# Fitting a nanobody loop to ATO7_14938

The target is ATO7_14938, a UPF0235 family protein from Oceanococcus atlanticus.

Target sequence: MSENSQKEVMLEVRVSPKASRNAINGWHEGRLKISVTAAPDRGKANQAVERLLAAQLGLPRGAVEVVHGHTQRNKRVRLRASQAVLTLLPARR

The binder is a 126-residue nanobody.

Starting sequence: QVQLVESGGGLVQAGGSLRLSCAASGNDFDSYIMGWYRQTPGSQRELVATIDLSRYGGAGNTNYVDSVKGRFTISGDNAKNTVYLQMSSLKPEDTAVYYCNLEYRLGGTLVYLLYWGQGTQVTVSS

Here is the predicted structure of the unmutated complex.
Amino acid sequence: MSENSQKEVMLEVRVSPKASRNAINGWHEGRLKISVTAAPDRGKANQAVERLLAAQLGLPRGAVEVVHGHTQRNKRVRLRASQAVLTLLPARR
Amino acid sequence: QVQLVESGGGLVQAGGSLRLSCAASGNDFDSYIMGWYRQTPGSQRELVATIDLSRYGGAGNTNYVDSVKGRFTISGDNAKNTVYLQMSSLKPEDTAVYYCNLEYRLGGTLVYLLYWGQGTQVTVSS
Repeated sequence: MSENSQKEVMLEVRVSPKASRNAINGWHEGRLKISVTAAPDRGKANQAVERLLAAQLGLPRGAVEVVHGHTQRNKRVRLRASQAVLTLLPARR
Repeated sequence: QVQLVESGGGLVQAGGSLRLSCAASGNDFDSYIMGWYRQTPGSQRELVATIDLSRYGGAGNTNYVDSVKGRFTISGDNAKNTVYLQMSSLKPEDTAVYYCNLEYRLGGTLVYLLYWGQGTQVTVSS
């Protein structure tokens, strides 16, 4: 795969840790809302976000990475994928 | 879809200058950001400079990493869908592969599509 075909998608997400279930809850003010059962500390919430998105989008675990906001509820997540995967997320308003 | 083609890299002595170019073919976006990143082996890509661009013309905001301020200048030519990085007073620590990047924000969201060039090597000898 040539470097000219490399594509990435950056998502801004809002994470609710210690929720009752892992879920992708739709969009709010441009951010994808995500609930995870994991606690917010020591990167557990970040790993849960990465796993949930990878499963939802049919991506390998290494293709999904929290790249900003590691200790914040607002996070930036990198997807090593084309924009076509966005069709697997809830519809935007 | 968008393809980015870099040129202008090479070998230069410290204190010298190079001008990088990046042409963005297939770009139909009305507002977007282009820029340059650089990477050495074993490190993450580092932002070097960005410029805000619009198909309606007009100069956009620029941004630079502190280590290149005053030495590098980013500019754009919207008519040619091309950005330039003028590099002056080059230092050995500027040695890296330089990647052109185009970033487009999908309307009404905080979702960004990122496109990368293949990279061009810049080597600054002492």

The site centres on a target strand running through Glu8, Met10 and Glu12, with Trp27, Gly30, Leu86 and Arg92 nearby. The binder's third variable loop, CDR3, lies along this strand and makes backbone hydrogen bonds to it.

All structures and outcomes here are predictions from a structural model, plausible but untested by experiment. Numbering is sequential along each chain and follows no antibody scheme. Substitutions are always in the binder, and the residues they touch belong to the target. Each trial is compared with the working design, the best so far.

## The CDR3 tip

Trial 1 changes Gly107, which has no steady target contact, to Arg. Is binding lost?

Prediction: No, it is roughly preserved. Arg107 finds no lasting partner either, which probably explains the indifference. The working design stays as it is.

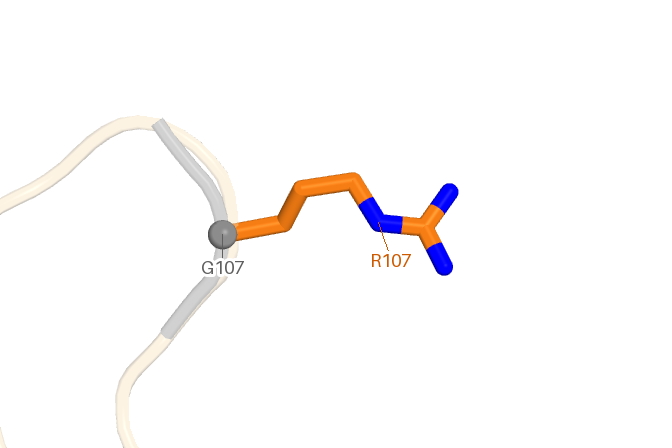
Gly107 to Arg, with the old side chain gray and the new orange; target residues, blue in these close-ups, are too distant to appear. Throughout, dashed lines are the polar contacts of just the one model drawn; the text follows the consensus of the predictions, so the two can differ.

Trial 2 makes Gly107 to Ser and Thr109 to Phe. The glycine is free of the target, while the threonine rests against Arg92. Is the pair expected to enhance or reduce affinity?

Prediction: It is expected to enhance it. Ser107 stays clear, Phe109 touches both Trp27 and Arg92, and the binder's Tyr115 gains a hydrogen bond to Gln83. An aromatic ring suits both an indole and arginine's flat end, though its contribution is not isolated here. Both substitutions are carried forward.

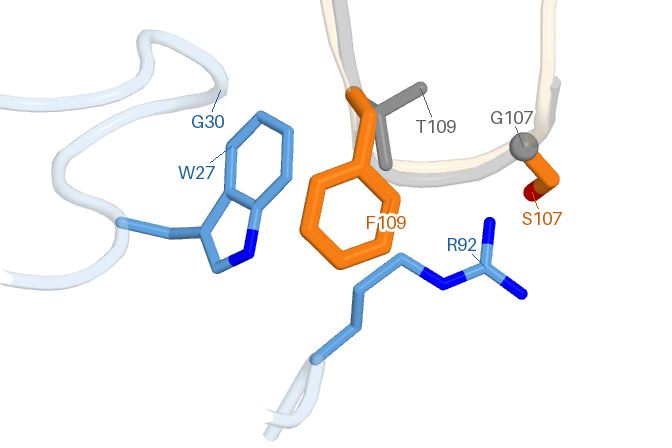
Thr109 to Phe and Gly107 to Ser, with target Trp27, Gly30 and Arg92.

## Along the paired strand

Trial 3 makes Leu110 to Ile and Tyr115 to Asp. Leu110 forms backbone hydrogen bonds with Glu12 and Gly30 and lies against both, as well as Arg31. Tyr115 touches Lys7 and bonds to Gln83. Is this bad news for binding?

Prediction: Yes, very bad news, and the model cannot place the binder reliably. Isoleucine's branch near the backbone may crowd the pairing, or aspartate may poorly replace the ring against Lys7.

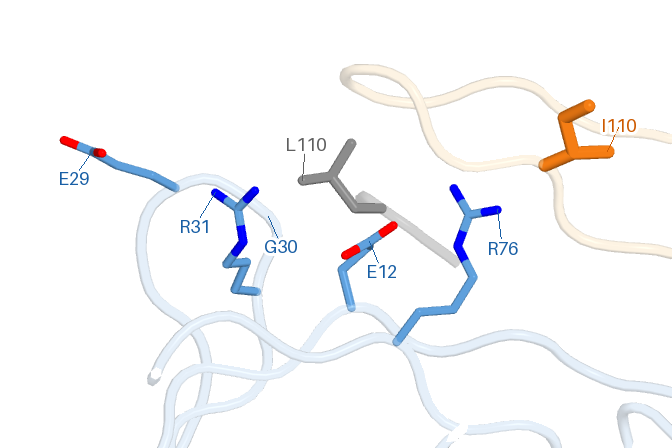
Leu110 to Ile, overlaid on the earlier pose, with target Glu12, Gly30 and Arg31.

Trial 4 makes Gly108 to Leu and Leu110 to Lys. Gly108 only grazes Gly30, while Leu110 sits against Glu12, Gly30 and Arg31. Could this cost the binder some grip?

Prediction: Yes, the grip loosens. Leu108 still only grazes Gly30. Lys110 keeps the leucine's contacts but brings positive charge close to Arg31, and the bond from Tyr115 to Gln83 disappears. Repulsion is a plausible cause, as is losing a flexible glycine.

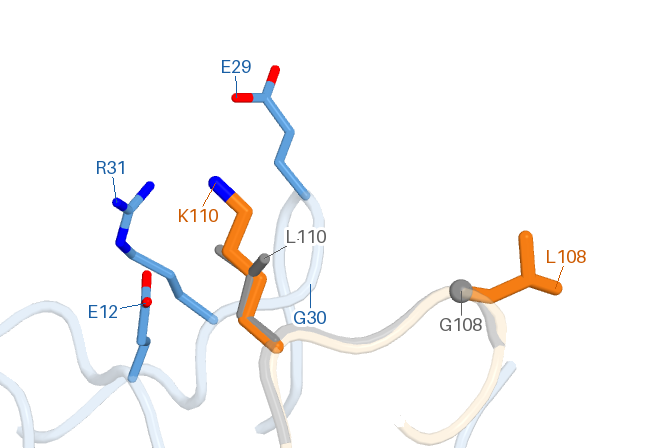
Leu110 to Lys and Gly108 to Leu, with target Glu12, Gly30 and Arg31.

Trial 5 makes Phe109 to Thr and Leu113 to Arg. Phe109 contacts Trp27 and Arg92, and Leu113 contacts Val9 and Gln83. Does this variant outperform the working design?

Prediction: No, it falls far behind, with no dependable binding position. The starting design docked with Thr109, so suspicion falls more on Arg113, which would put a charge beside nonpolar Val9.

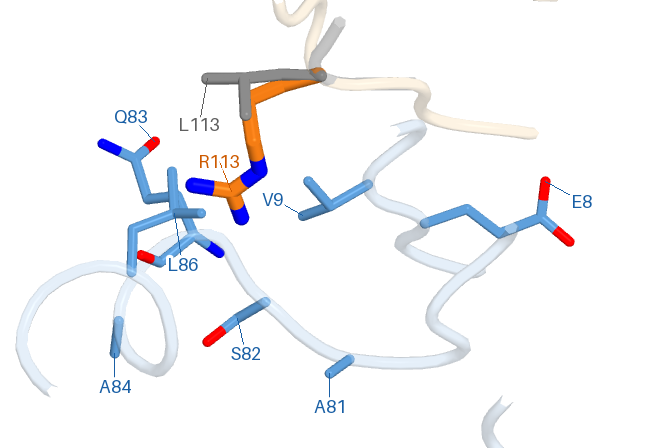
Leu113 to Arg, overlaid on the earlier pose, with target Val9, Gln83 and Leu86.

Trial 6 makes Leu110 to Val, Tyr112 to Arg, Leu113 to Tyr and Tyr115 to His. The old residues meet, respectively, Glu12, Gly30 and Arg31; Met10, through both backbone and packing; Val9 and Gln83; and Lys7 and Gln83. Is binding lost?

Prediction: Yes, it declines steeply, and the complex becomes uncertain. So much of the contact surface changes that no single substitution can be blamed.

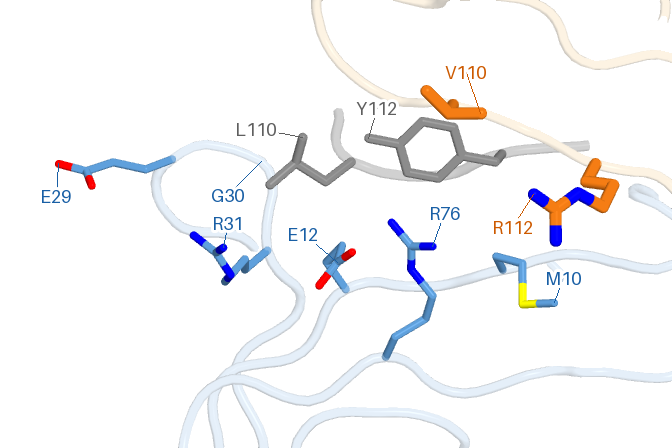
Leu110 to Val and Tyr112 to Arg, overlaid on the earlier pose, with target Met10, Glu12, Arg31 and Arg76.

## Around the target's Trp27 and Gly30

Trial 7 makes Gly108 to His and Phe109 to Pro. The glycine brushes Gly30, and the ring lies against Trp27 and Arg92. Should affinity rise or fall?

Prediction: It should fall sharply, and no credible docking emerges. Proline removes the aromatic ring and restricts the backbone, so together with the loss of glycine it may distort the loop.

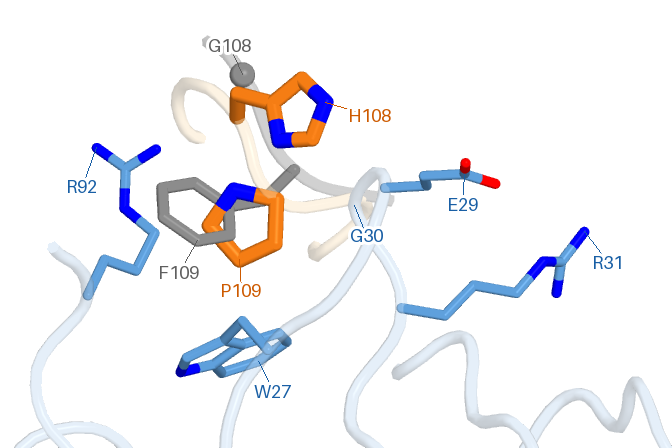
Phe109 to Pro and Gly108 to His, with target Trp27, Gly30 and Arg92.

Trial 8 makes Phe109 to Tyr and Tyr112 to Gln. Phe109 touches Trp27 and Arg92, while Tyr112 covers Met10 and bonds to its backbone. Is this bad news for binding?

Prediction: Yes, it is. Tyr109 keeps Arg92 but leaves Trp27. Gln112 retains the backbone bond and gains a hydrogen bond to Arg76, but stops packing against Met10. The binder's Gln1 also reaches Lys7. The new contacts apparently do not repay the lost nonpolar packing.

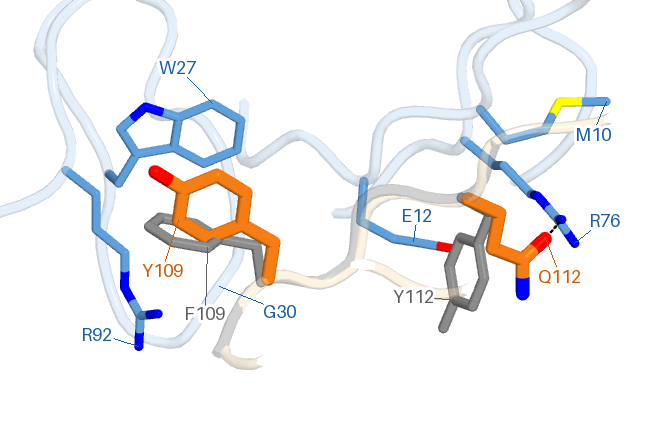
Tyr112 to Gln and Phe109 to Tyr, with target Met10, Trp27, Arg76 and Arg92.

Trial 9 changes Leu110, the neighbour of Glu12, Gly30 and Arg31, to Tyr. Could this cost some grip?

Prediction: No, the grip tightens. Tyr110 keeps the same partners and backbone bonds. The binder's Leu106 now reaches Arg92 and Phe109 adds Gly30, although Tyr115 loses its bond to Gln83. A broad, uncharged ring may fit better beside Glu12 and Arg31 and help seat the loop. Tyr110 joins the working design.

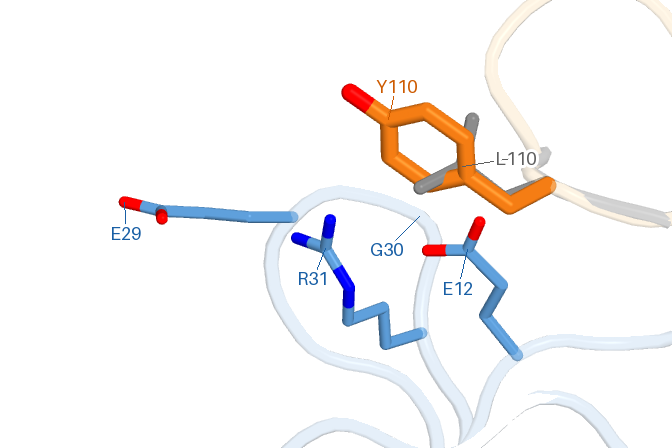
Leu110 to Tyr, with target Glu12, Gly30 and Arg31.

Trial 10 makes Leu106 to Tyr, Tyr110 to Asn, Val111 to Ile and Leu114 to Met. Leu106 touches Arg92, Tyr110 meets Glu12, Gly30 and Arg31, and Val111 nestles against Trp27 and Leu86. Leu114 bonds to the Glu8 backbone and contacts Glu8 and Met10. Does this variant outperform the working design?

Prediction: No, it does far worse, and its placement is unreliable. Losing the ring at 110 or crowding position 111 could contribute, but the effects cannot be separated.

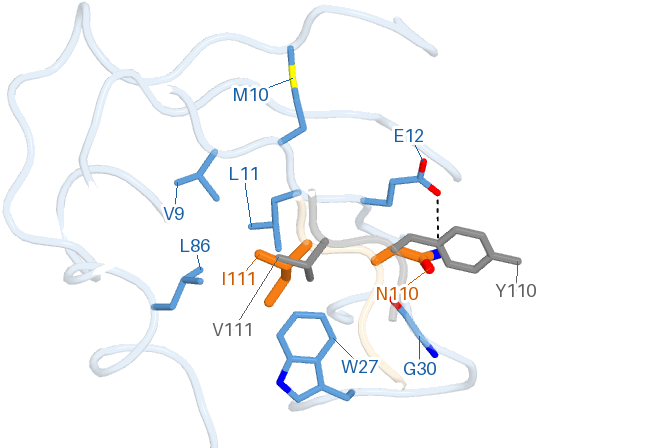
Tyr110 to Asn and Val111 to Ile, with target Glu12, Trp27, Gly30 and Leu86.

## Beside the target's Lys7 and Glu8

Trial 11 makes Asp52 to Ser, Tyr56 to Arg, Leu106 to Ile and Tyr115 to Phe. The first two, in CDR2, have no steady target contact. Leu106 rests on Arg92 and Tyr115 on Lys7. Is binding lost?

Prediction: No, it is gained. Ser52 and Arg56 remain out of contact, Ile106 only skims Leu86 and Arg92, and Phe115 keeps Lys7. These contacts do not explain the gain. All four substitutions are carried forward.

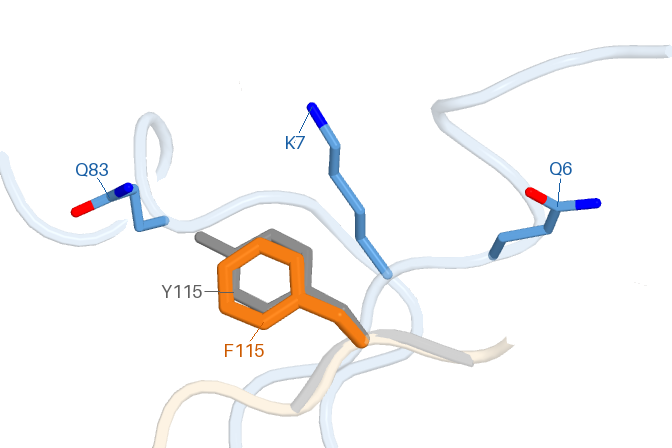
Tyr115 to Phe, with target Gln6, Lys7 and Gln83.

Trial 12 changes Leu114 to Phe. The leucine bonds to the Glu8 backbone and lies against Glu8 and Met10. Is this expected to enhance or reduce affinity?

Prediction: It is expected to reduce it. Phe114 keeps all those contacts, so they offer no explanation. A flat ring may simply fit less snugly than leucine.

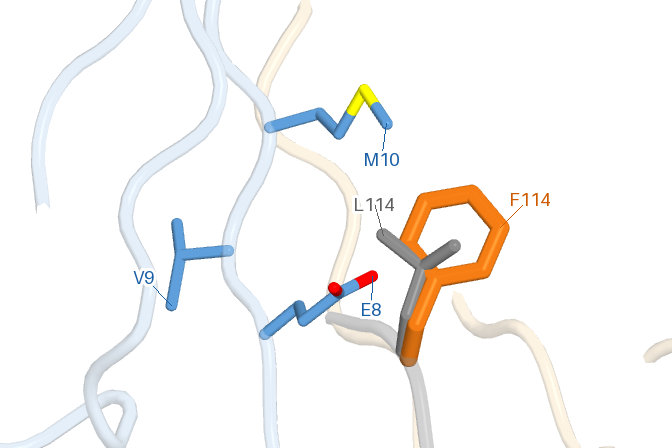
Leu114 to Phe, with target Glu8, Val9 and Met10.

Trial 13 changes the same Leu114, beside Glu8 and Met10, to His. Is that bad news for binding?

Prediction: Yes, binding weakens. His114 keeps its backbone bond and packing with Glu8 but loses Met10. With both rings trailing leucine, this position seems to prefer an aliphatic shape.

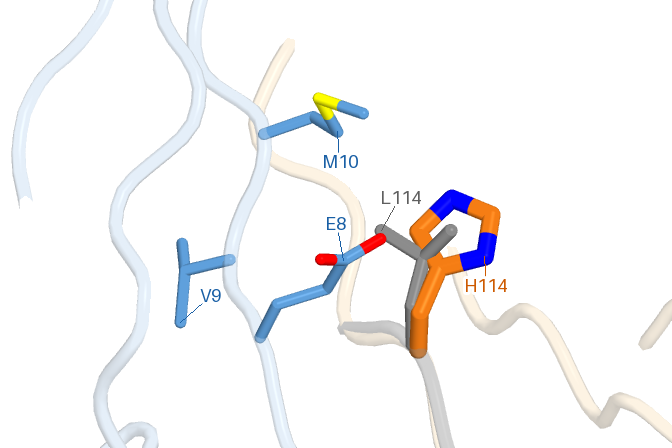
Leu114 to His, with target Glu8, Val9 and Met10.

Trial 14 makes Tyr110 to Phe and Leu114 to Pro. Tyr110 pairs with Glu12 and Gly30 and touches Arg31, while Leu114 pairs with Glu8 and touches Met10. Could this cost some grip?

Prediction: Yes, a great deal, and the model finds no convincing arrangement. Proline lacks the backbone NH used in strand pairing, making it the likelier cause, though Phe110 is not tested alone.

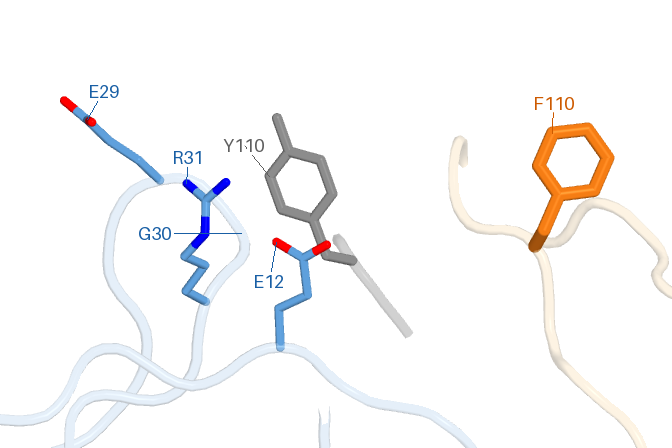
Tyr110 to Phe, overlaid on the earlier pose, with target Glu12, Gly30 and Arg31.

## The target's Trp27, Leu86 and Arg92 patch

Trial 15 makes Ile106 to Asp and Val111 to Leu. Ile106 lightly touches Leu86 and Arg92, and Val111 fits against Trp27 and Leu86. Does this variant outperform the working design?

Prediction: No, it underperforms badly and cannot be docked with confidence. Leucine may overfill the valine's space, or aspartate may sit poorly near Leu86.

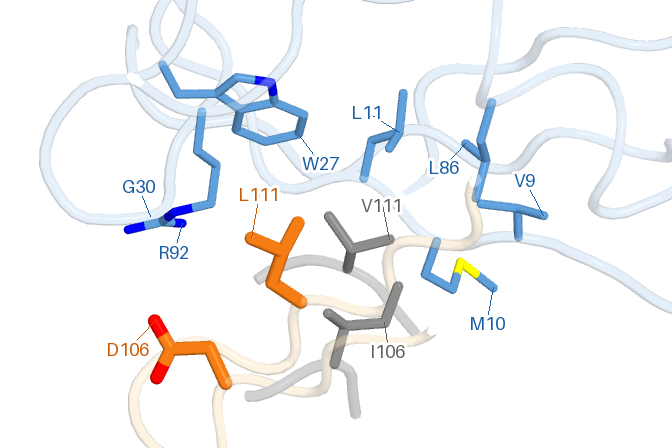
Val111 to Leu and Ile106 to Asp, with target Trp27, Leu86 and Arg92.

Trial 16 makes Glu103 to Met, Phe109 to Ser, Tyr110 to Leu and Phe115 to Tyr. Glu103 has no steady contact. Phe109 meets Trp27, Gly30 and Arg92; Tyr110 meets Glu12, Gly30 and Arg31; and Phe115 meets Lys7. Is binding lost?

Prediction: Yes, it drops greatly, leaving no trustworthy complex. Leu110 and Tyr115 both appear in earlier designs that dock, which points toward the lost ring at 109 or an indirect effect of Met103.

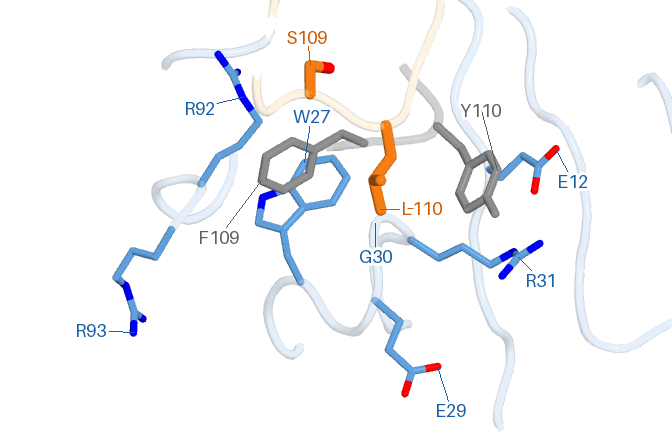
Tyr110 to Leu and Phe109 to Ser, overlaid on the earlier pose, with target Trp27, Gly30, Arg31 and Arg92.

## What the target wants

The best design comes from trial 11. It carries Ser52, Arg56, Ile106, Ser107, Phe109, Tyr110 and Phe115, has a confidently modelled interface, and is predicted to bind far better than the start.

Final sequence: QVQLVESGGGLVQAGGSLRLSCAASGNDFDSYIMGWYRQTPGSQRELVATISLSRRGGAGNTNYVDSVKGRFTISGDNAKNTVYLQMSSLKPEDTAVYYCNLEYRISGFYVYLLFWGQGTQVTVSS

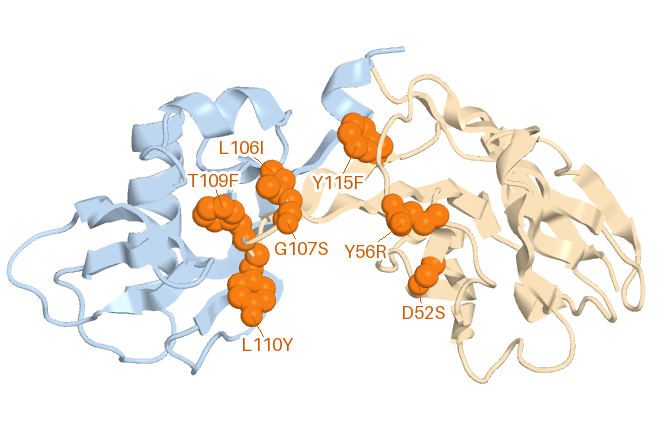
The whole final complex, with the target pale blue, the binder pale orange and side chains that differ from the start as orange spheres.

The predictions favor an extended CDR3 whose backbone pairs with the target: binder position 110 with Glu12 and Gly30, 112 with Met10, and 114 with Glu8. Framework Trp116 continues the pairing to Gln6.

They also favor uncharged side chains that pack closely. Single substitutions give the clearest support, for Tyr110 beside Arg31 and Leu114 against Met10. Combined substitutions suggest Phe109 between Trp27 and Arg92, a compact Val111 against Trp27 and Leu86, aromatic Tyr112 over Met10, nonpolar Leu113 by Val9, and a ring at 115 against Lys7. Position 107 appears tolerant.

The predictions argue against Phe or His at 114. More tentatively, because these changes never come alone, they discourage proline at 109 or 114, positive charge at 110 or 113, extra bulk at 111, replacing Gly108, and trading nonpolar packing for a side-chain hydrogen bond.